# Side-chain swaps in an antibody Fv against a bacterial HPr domain-containing protein

The target is a bacterial HPr domain-containing protein.

Target sequence: MTSKEFVIINPTGFHTRPIRALVDTATDDYPDCEVKIIKGDRSINGKSLIHMLTLGVKYQDKITVEVTGAREVEALDRLGAYLEAIYKE

Starting Fv, numbered sequentially along each chain: VH: QVQLVQSGAEVKKPGSSVKVSCKASGGNFDDFRFSWVRQAPGQGLEYLGWILQLPPYKKYNEKFKGRVTITADKSTSTAYMELSSLRSEDTAVYYCARSNVFGGGGRAMEYWGQGTMVTVSS VL: DVVMTQSPLSLPVTLGQPASISCRSSQSLVYSNGNTYLYWFQQRPGQSPRRLIYKASNRDSGVPDRFSGSGSGTDFTLKISRVEAEDVGVYYCMQTLGRPYTFGQGTKLEIK

Modelled complex:
């Protein structure tokens, strides 16, 4: 198991389009990993599109990504990159 | 429609490098995963690696460690593959292929370029 | 690397008859999420490969319904219910679970 905390620097938060991309990456590139997304007291499945869409990730939120599996280090790195990227939408 | 147009055929000497381009039309470049595959004459398909633009990420087949470089240029909607220290066994048709980040790896290599013949001879 | 083994390597078929191509992987391509990371491609003579089937059994848009994919675990099959002249070419299976992605050797389908 590996984890890292990310502070959301995108002024518009983490939107529907990058959420879909993160979920699909976790699902089809890392089927061998379990992915948890943690915001405050909420812990959700990072492969659930509905849970990710309803989490409400905003500017300056602290989001922890927790990955368990054979490729957990690579997966954490890739999935964290979606949270760190700047989106112009 | 979606199109991938590759650069023209090249003849190269052993020890040199080749850089193949793949221009994409249709869709949003940030949504694309570009993959590179080669096919030696009369042989099967061999995977080289892939690249994403947003967020930036790339992954190579370890077989080509240190010899292959995959890049992309959003402003021209073009992906590139460069293979260095060429050998005669690198003679092949080089293909680019595209999928969408939506659907993840599950829709890998949905669209293919026309191929670029690279001939390595002394 | 995950080894993908196709059989037969050469498949002569009479027009209008069925064809079946086998692909076996050195490790399971099915995960608990129900997805199977196996793909089929067709390469007609002188052309680029074309994806036919994704995730073992899903036909791509524009692919005739005479093509079907099936299988689970390590054993997979591409079937053509009635072979047409345009089906001549080489067929490849590919997996995306292991790294690098790997292809089978190809099966050359020809009309007798």
């Amino acid at each position: 198991m590996t984890s890292k905390e990310f502070v959301i620097i995108n002024p518009t938060g983490f939107h529907t389009r990058p959420i879909r991309a993160l979920v699909d990456t976790a699902t089809d590139d890392y089927p061998d990993c379990e992915v948890k997304i943690i915001k405050g007291d909420r812990s959700i499945n990072g492969k659930s599109l509905i849970h990710m869409l309803t989490l409400g990730v905003k500017y300056q939120d602290k989001i922890t990504v927790e990955v368990t599996g054979a490729r957990e280090v690579e997966a954490l790195d890739r999935l964290g990159a979606y949270l760190e990227a700047i989106y112009k939408e | 429609q979606v199109q991938l147009v590759q650069s023209g055929a090249e003849v190269k000497k052993p020890g040199s490098s080749v850089k193949v381009s793949c221009k994409a039309s249709g869709g949003n470049f940030d949504d694309f995963r570009f993959s590179w595959v080669r096919q030696a004459p009369g042989q099967g398909l061999e995977y080289l690696g892939w690249i994403l633009q947003l967020p930036p990420y790339k992954k190579y087949n370890e077989k080509f460690k240190g010899r292959v470089t995959i890049t992309a240029d959003k402003s021209t909607s073009t992906a590139y593959m460069e293979l260095s220290s060429l050998r005669s066994e690198d003679t092949a048709v080089y293909y680019c292929a595209r999928s969408n980040v939506f659907g993840g790896g599950g829709r890998a290599m949905e669209y293919w370029g026309q191929g670029t013949m690279v001939t390595v001879s002394s | 690397d995950v080894v993908m083994t196709q059989s037969p390597l050469s498949l002569p078929v009479t027009l209008g008859q069925p064809a079946s191509i086998s692909c076996r992987s050195s490790q399971s391509l099915v995960y608990s999420n129900g997805n199977t990371y196996l793909y089929w491609f067709q390469q007609r003579p002188g052309q680029s490969p074309r994806r036919l089937i994704y995730k073992a059994s899903n036909r791509d848009s524009g692919v005739p319904d005479r093509f079907s994919g099936s299988g689970s675990g390590t054993d997979f099959t591409l079937k053509i219910s009635r072979v047409e002249a345009e089906d001549v070419g080489v067929y490849y299976c590919m997996q995306t679970l292991g790294r690098p992605y790997t292809f089978g050797q190809g099966t050359k389908l020809e009309i007798k």

All structures and outcomes here are computed rather than measured, so every effect on binding is a prediction.

Mutant 1. Heavy G103L adds a side chain to a CDR-H3 glycine whose backbone hydrogen-bonds to target Asp24. Predicted binding goes down sharply, and the starting design remains the current lead. The mutant cannot be placed reliably on the target, so its contacts are unknown. Leucine may crowd the interface or disfavor a backbone shape that glycine allows.

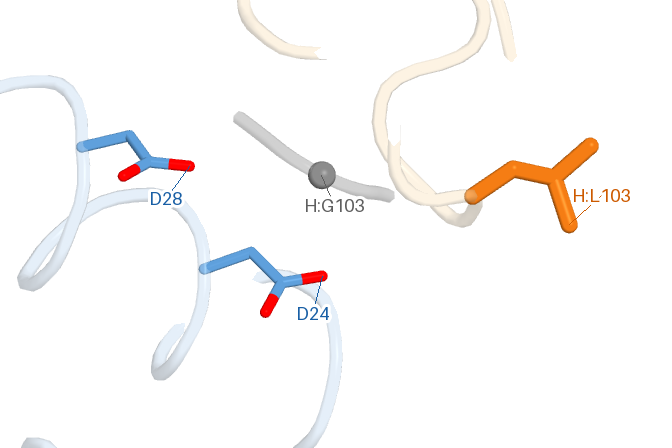
Heavy G103L overlaid on the starting pose near target Asp24 and Asp28, with the old residue gray, the new one orange and the target's residues blue. The close-ups each come from a single predicted structure, whose polar contacts are dashed; some don't hold up in repeat predictions, and the text doesn't count them.

Mutant 2. Light N33D/Y37F alters CDR-L1. Light Asn33 only grazes target Thr27 and Pro31, while light Tyr37 hydrogen-bonds to target Asp28 and the Thr27 backbone and rests against Asp28 and Pro31. Judged against the current lead, the modelled hold is looser. Light Asp33 makes no stable contact, light Phe37 keeps only the packing, and heavy Gly103 and Gly105 lose their backbone bonds to target Asp24 and Asp29. The lost bonds or the added negative charge near an acidic surface could be responsible.

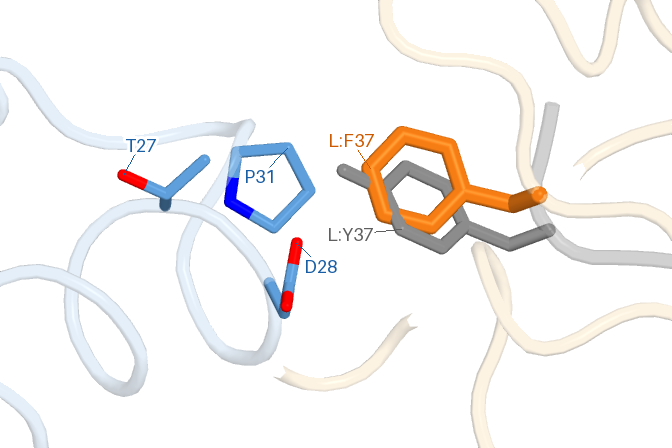
Light Y37F with target Thr27, Asp28 and Pro31.

Mutant 3. Heavy R33I is paired with light N33D. Heavy Arg33, in CDR-H1, forms a salt bridge with target Asp29 while lying near the like charge of target Arg78; light Asn33 is peripheral. The pair rates as a large predicted loss, with no dependable pose. Removing a positive charge and adding a negative one probably suits the target's aspartates poorly.

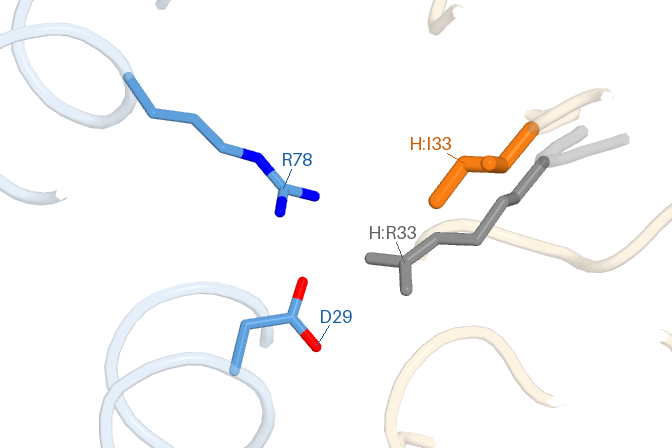
Heavy R33I with target Asp29 and Arg78.

Mutant 4. Heavy Y57T replaces a CDR-H2 ring that lies against target Arg78. The swap leaves the Fv a much weaker predicted binder. Heavy Thr57 still touches that arginine, and heavy Gly105 loses its bond to target Asp29. A small, branched side chain likely covers arginine less well than a broad aromatic face does.

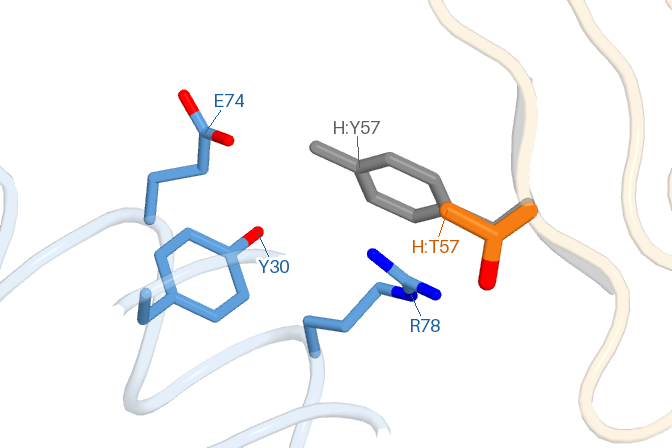
Heavy Y57T with target Tyr30, Glu74 and Arg78.

Mutant 5. Heavy N28D is paired with light Y31M. Heavy Asn28, in CDR-H1, brushes target Arg17, and light Tyr31, in CDR-L1, sits against target Pro31 and Asp32. Predicted binding goes up, and this mutant becomes the current lead. Both new residues keep the old contacts, although the bonds from heavy Gly105 to target Asp29 and from light Asn35 to target Asp28 disappear. The contacts do not explain the gain; aspartate may attract the nearby arginine, or flexible methionine may fit the proline better.

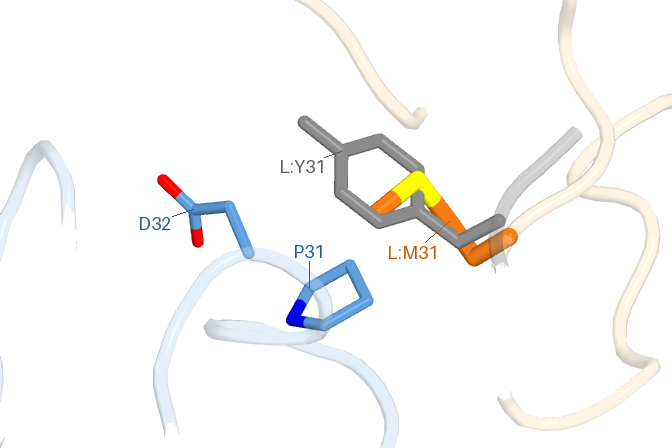
Light Y31M with target Pro31 and Asp32.

Mutant 6. Heavy G103E puts an acid in place of the glycine that bonds to target Asp24. Relative to the current lead, the computed grip is looser. Heavy Glu103 loses that bond and only skims target Arg20 and Asp24. Heavy Gly106 gains a backbone bond to target Asp28, and light Arg99 nears the like charge of target Arg78. Since leucine also fares poorly here, the position probably needs glycine's small size or flexibility.

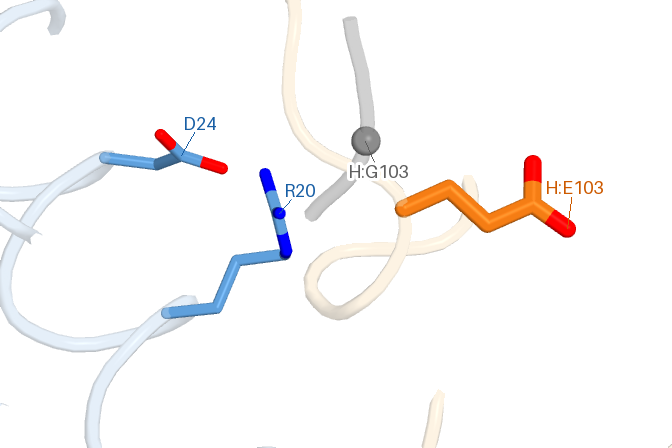
Heavy G103E with target Arg20 and Asp24.

Mutant 7. Heavy Y57L/R107I is combined with light Y37M. Heavy Tyr57 covers target Arg78, and heavy Arg107, in CDR-H3, bonds to the target Asp24 backbone and leans on Asp28. Light Tyr37 engages target Thr27, Asp28 and Pro31. The combination counts as a major loss for predicted binding, and no reliable pose emerges. Losing two rings and a positive charge beside the aspartates is a plausible cause, though no single swap can be blamed.

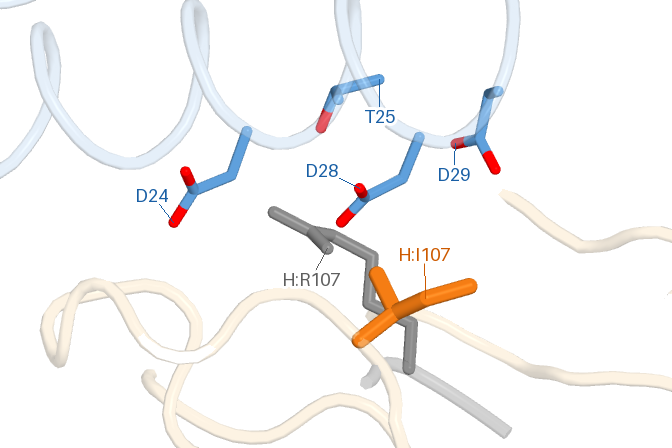
Heavy R107I with target Asp24, Thr25, Asp28 and Asp29.

Mutant 8. Heavy P55V accompanies the reversion light M31Y. Heavy Pro55, in CDR-H2, nestles against target Ala81 and Tyr82, and light Met31 against target Pro31 and Asp32. These swaps leave a far weaker binder in the model. The pose shifts, with heavy Val55 retaining only target Tyr82, while light Tyr31 keeps both neighbors. Proline may hold its loop in a useful shape, but the reversion could also contribute.

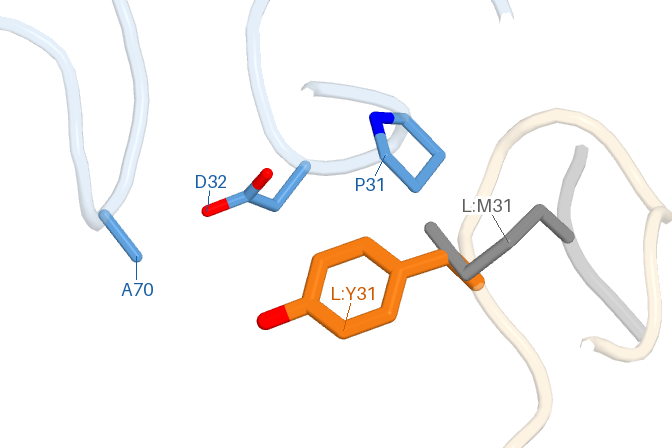
Light M31Y with target Pro31, Asp32 and Ala70.

Mutant 9. Heavy L52E/F102Y is combined with light Y37F. Heavy Leu52, in CDR-H2, scarcely reaches target Arg78 and Tyr82, and heavy Phe102, in CDR-H3, lies across target Arg17, Arg20 and Ala21. Light Tyr37 still bonds to target Thr27 and Asp28. Predicted binding rises, and all three swaps enter the current lead. Heavy Glu52 forms a salt bridge with target Arg78 despite lying near target Asp29. Heavy Tyr102 stays on target Arg17 and Arg20, and light Phe37 keeps its packing without the hydrogen bonds. Heavy Gly104 gains a backbone bond to target Asp24, while heavy Arg107 bonds to the target Ala21 backbone and meets Thr25. The new salt bridge is a plausible source of the gain, but it is not tested alone.

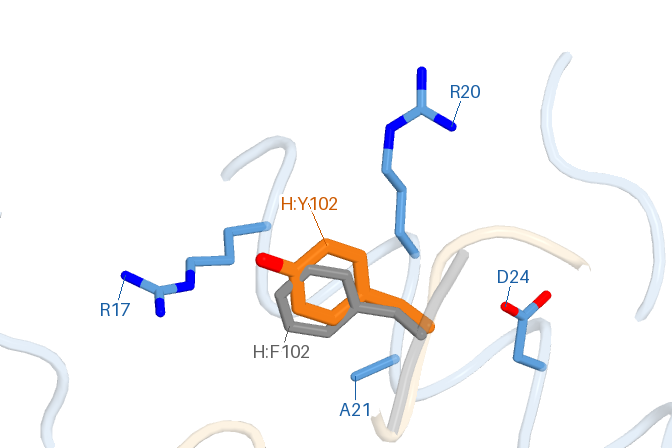
Heavy F102Y with target Arg17, Arg20, Ala21 and Asp24.

Mutant 10. Heavy W50N/P55I changes two CDR-H2 residues, the tryptophan against target Arg78 and the proline against target Ala81 and Tyr82. Compared with the current lead, the predicted hold is looser. Heavy Asn50 makes no lasting contact, whereas heavy Ile55 keeps both neighbors and adds target Tyr87. Heavy Lys59 loses its salt bridge to target Glu74, and CDR-H3 contacts rearrange around target Asp24, which loses its bond to heavy Gly104. The extra packing apparently cannot offset uncovering the arginine, losing proline's rigidity, or both.

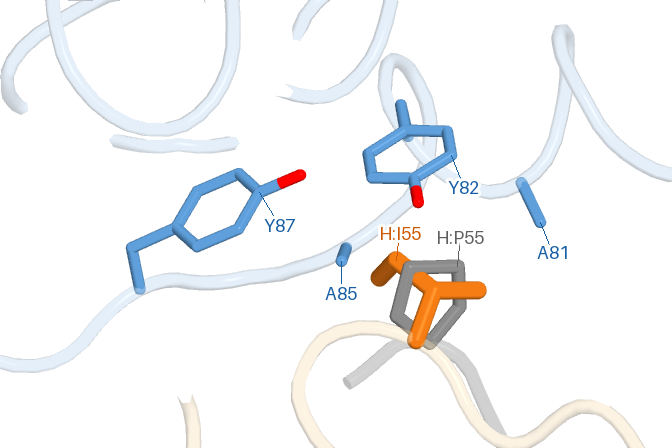
Heavy P55I with target Ala81, Tyr82, Ala85 and Tyr87.

Mutant 11. Heavy K59H/G104Y replaces the CDR-H2 lysine paired with target Glu74 and a CDR-H3 glycine bonded to target Asp24. The pair rates as a loss for modelled binding. Both interactions vanish, although heavy Tyr104 packs against and hydrogen-bonds to target Arg20, and heavy Tyr102 gains a bond to target Arg17. Histidine, shorter and mostly neutral, is probably a poor substitute for lysine, and the added ring may disturb CDR-H3.

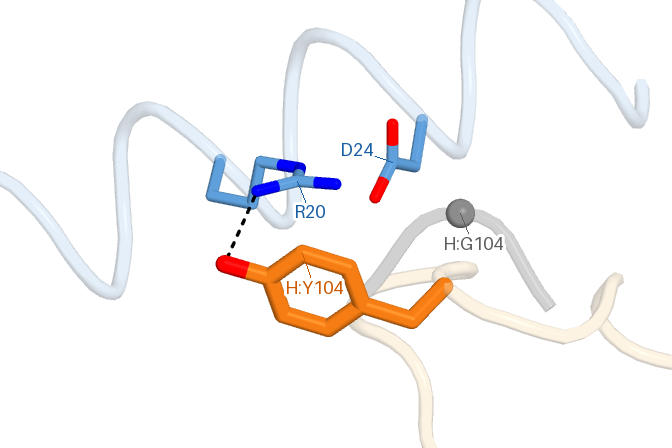
Heavy G104Y with target Arg20 and Asp24.

Mutant 12. Heavy G104P is paired with light R99N. Heavy Gly104 bonds to target Asp24. Light Arg99, in CDR-L3, forms a salt bridge with target Glu74 and bonds to the Asp29 backbone, but also touches target Arg71 and lies near Arg78. The swaps leave a predicted binder of about equal strength, and the current lead stands. Neither new residue holds a steady contact; heavy Tyr102 adds packing against target Asp24, and heavy Lys59 nears target Arg71. Relief from repulsion at light position 99 may roughly balance the lost attractions.

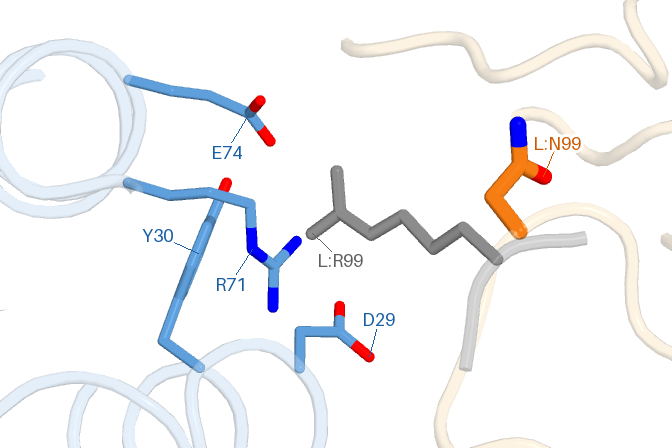
Light R99N with target Asp29, Tyr30, Arg71 and Glu74.

Mutant 13. Heavy D31Q/Y57N/R107E spans all three heavy CDRs. Heavy Asp31 pairs with target Arg17, and heavy Tyr57 covers target Arg78. Heavy Arg107, also near that arginine, forms a salt bridge with target Asp29 and bonds to Thr25 and the Ala21 backbone. Predicted binding falls steeply, and the model finds no trustworthy pose. Charge reversal beside target Asp29 likely compounds the loss of a ring and another salt bridge.

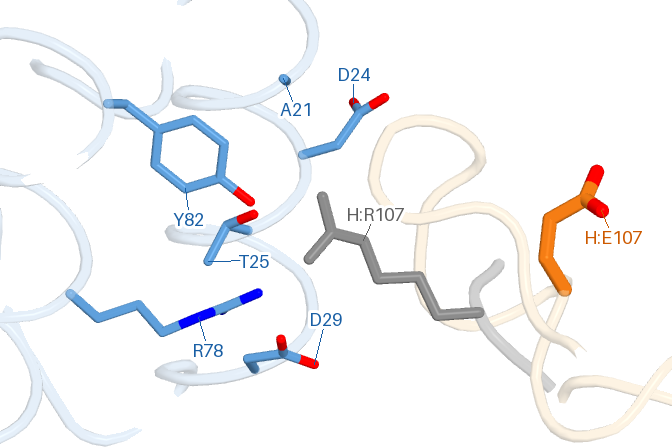
Heavy R107E with target Ala21, Asp24, Thr25, Asp29, Arg78 and Tyr82.

Mutant 14. Heavy P55L is paired with light M31I. Heavy Pro55 contacts target Ala81 and Tyr82, and light Met31 contacts target Pro31. Against the current lead, the computed hold is far looser. Both replacements keep those partners, but heavy Leu54 leaves target Tyr87, and the bonds from heavy Gly104 to target Asp24 and from light Asn35 to target Thr27 break. The result again fits a shaping role for the proline, although isoleucine's branching may also matter.

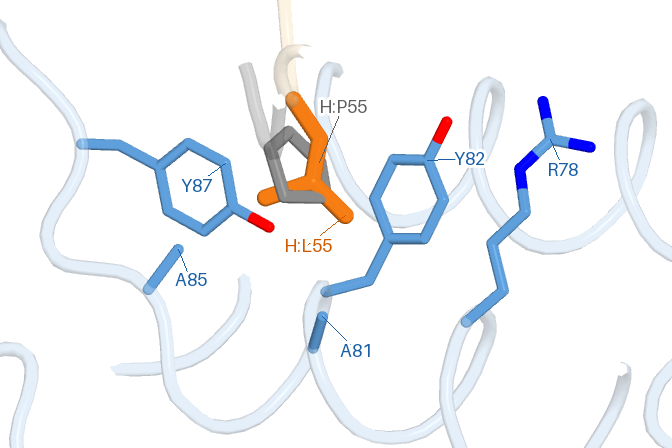
Heavy P55L with target Arg78, Ala81, Tyr82, Ala85 and Tyr87.

Mutant 15. Heavy A108G removes a methyl group from a CDR-H3 residue with no stable target contact. The swap counts as a win for predicted binding and is kept. Heavy Gly108 makes no steady contact either. Neighboring heavy Arg107 trades packing against target Thr25 for Asp28 and gives up its bond to target Ala21, while light Arg99 no longer lies near target Arg78. The benefit is probably indirect, with glycine letting the loop settle differently.

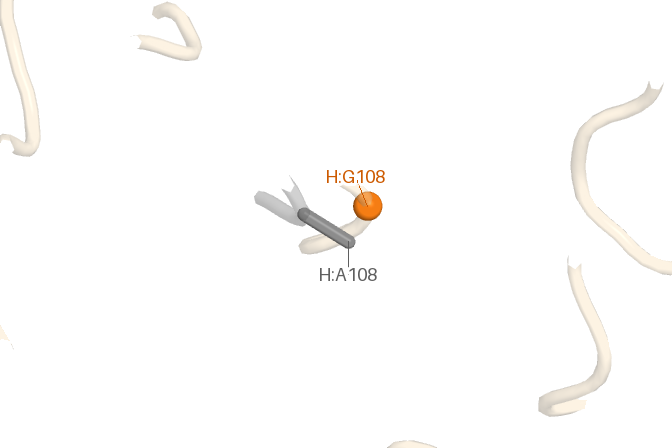
Heavy A108G, with no target residue near enough to draw.

The best design overall is mutant 15, which carries heavy N28D/L52E/F102Y/A108G and light Y31M/Y37F. It is predicted to bind far better than the starting Fv, and its interface is modelled with confidence.

Final sequence: VH: QVQLVQSGAEVKKPGSSVKVSCKASGGDFDDFRFSWVRQAPGQGLEYLGWIEQLPPYKKYNEKFKGRVTITADKSTSTAYMELSSLRSEDTAVYYCARSNVYGGGGRGMEYWGQGTMVTVSS VL: DVVMTQSPLSLPVTLGQPASISCRSSQSLVMSNGNTFLYWFQQRPGQSPRRLIYKASNRDSGVPDRFSGSGSGTDFTLKISRVEAEDVGVYYCMQTLGRPYTFGQGTKLEIK

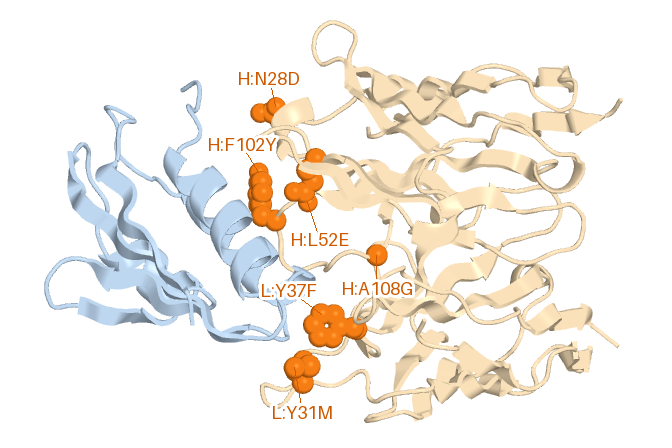
The whole final complex, with the target pale blue, the Fv pale orange and side chains that differ from the start as orange spheres.

The predictions favor positive side chains facing the target's acids: heavy Arg33 and Arg107 at target Asp29, light Lys55 at target Asp28, and heavy Lys59 at target Glu74. Target Arg78 is best served by the rings of heavy Trp50 and Tyr57 alongside the acid of heavy Glu52. Target Arg17 has a similar arrangement in heavy Tyr102 and Asp31. Nonpolar packing comes from heavy Leu54 and Pro55 against target Ala81, Tyr82 and Tyr87, and from light Met31 and Phe37 against target Pro31. Glycine is favored at heavy 103, whose backbone meets target Asp24, and at heavy 108.

The predictions disfavor leucine or glutamate at heavy 103 and loss of the ring at heavy 57. Replacing heavy Arg33, Trp50, Pro55, Lys59 or Arg107, or placing an acid at light 33, also looks unfavorable, though that evidence comes only from combined swaps. The light Tyr37 hydroxyl, light Arg99 and heavy Gly104 appear replaceable in some combinations.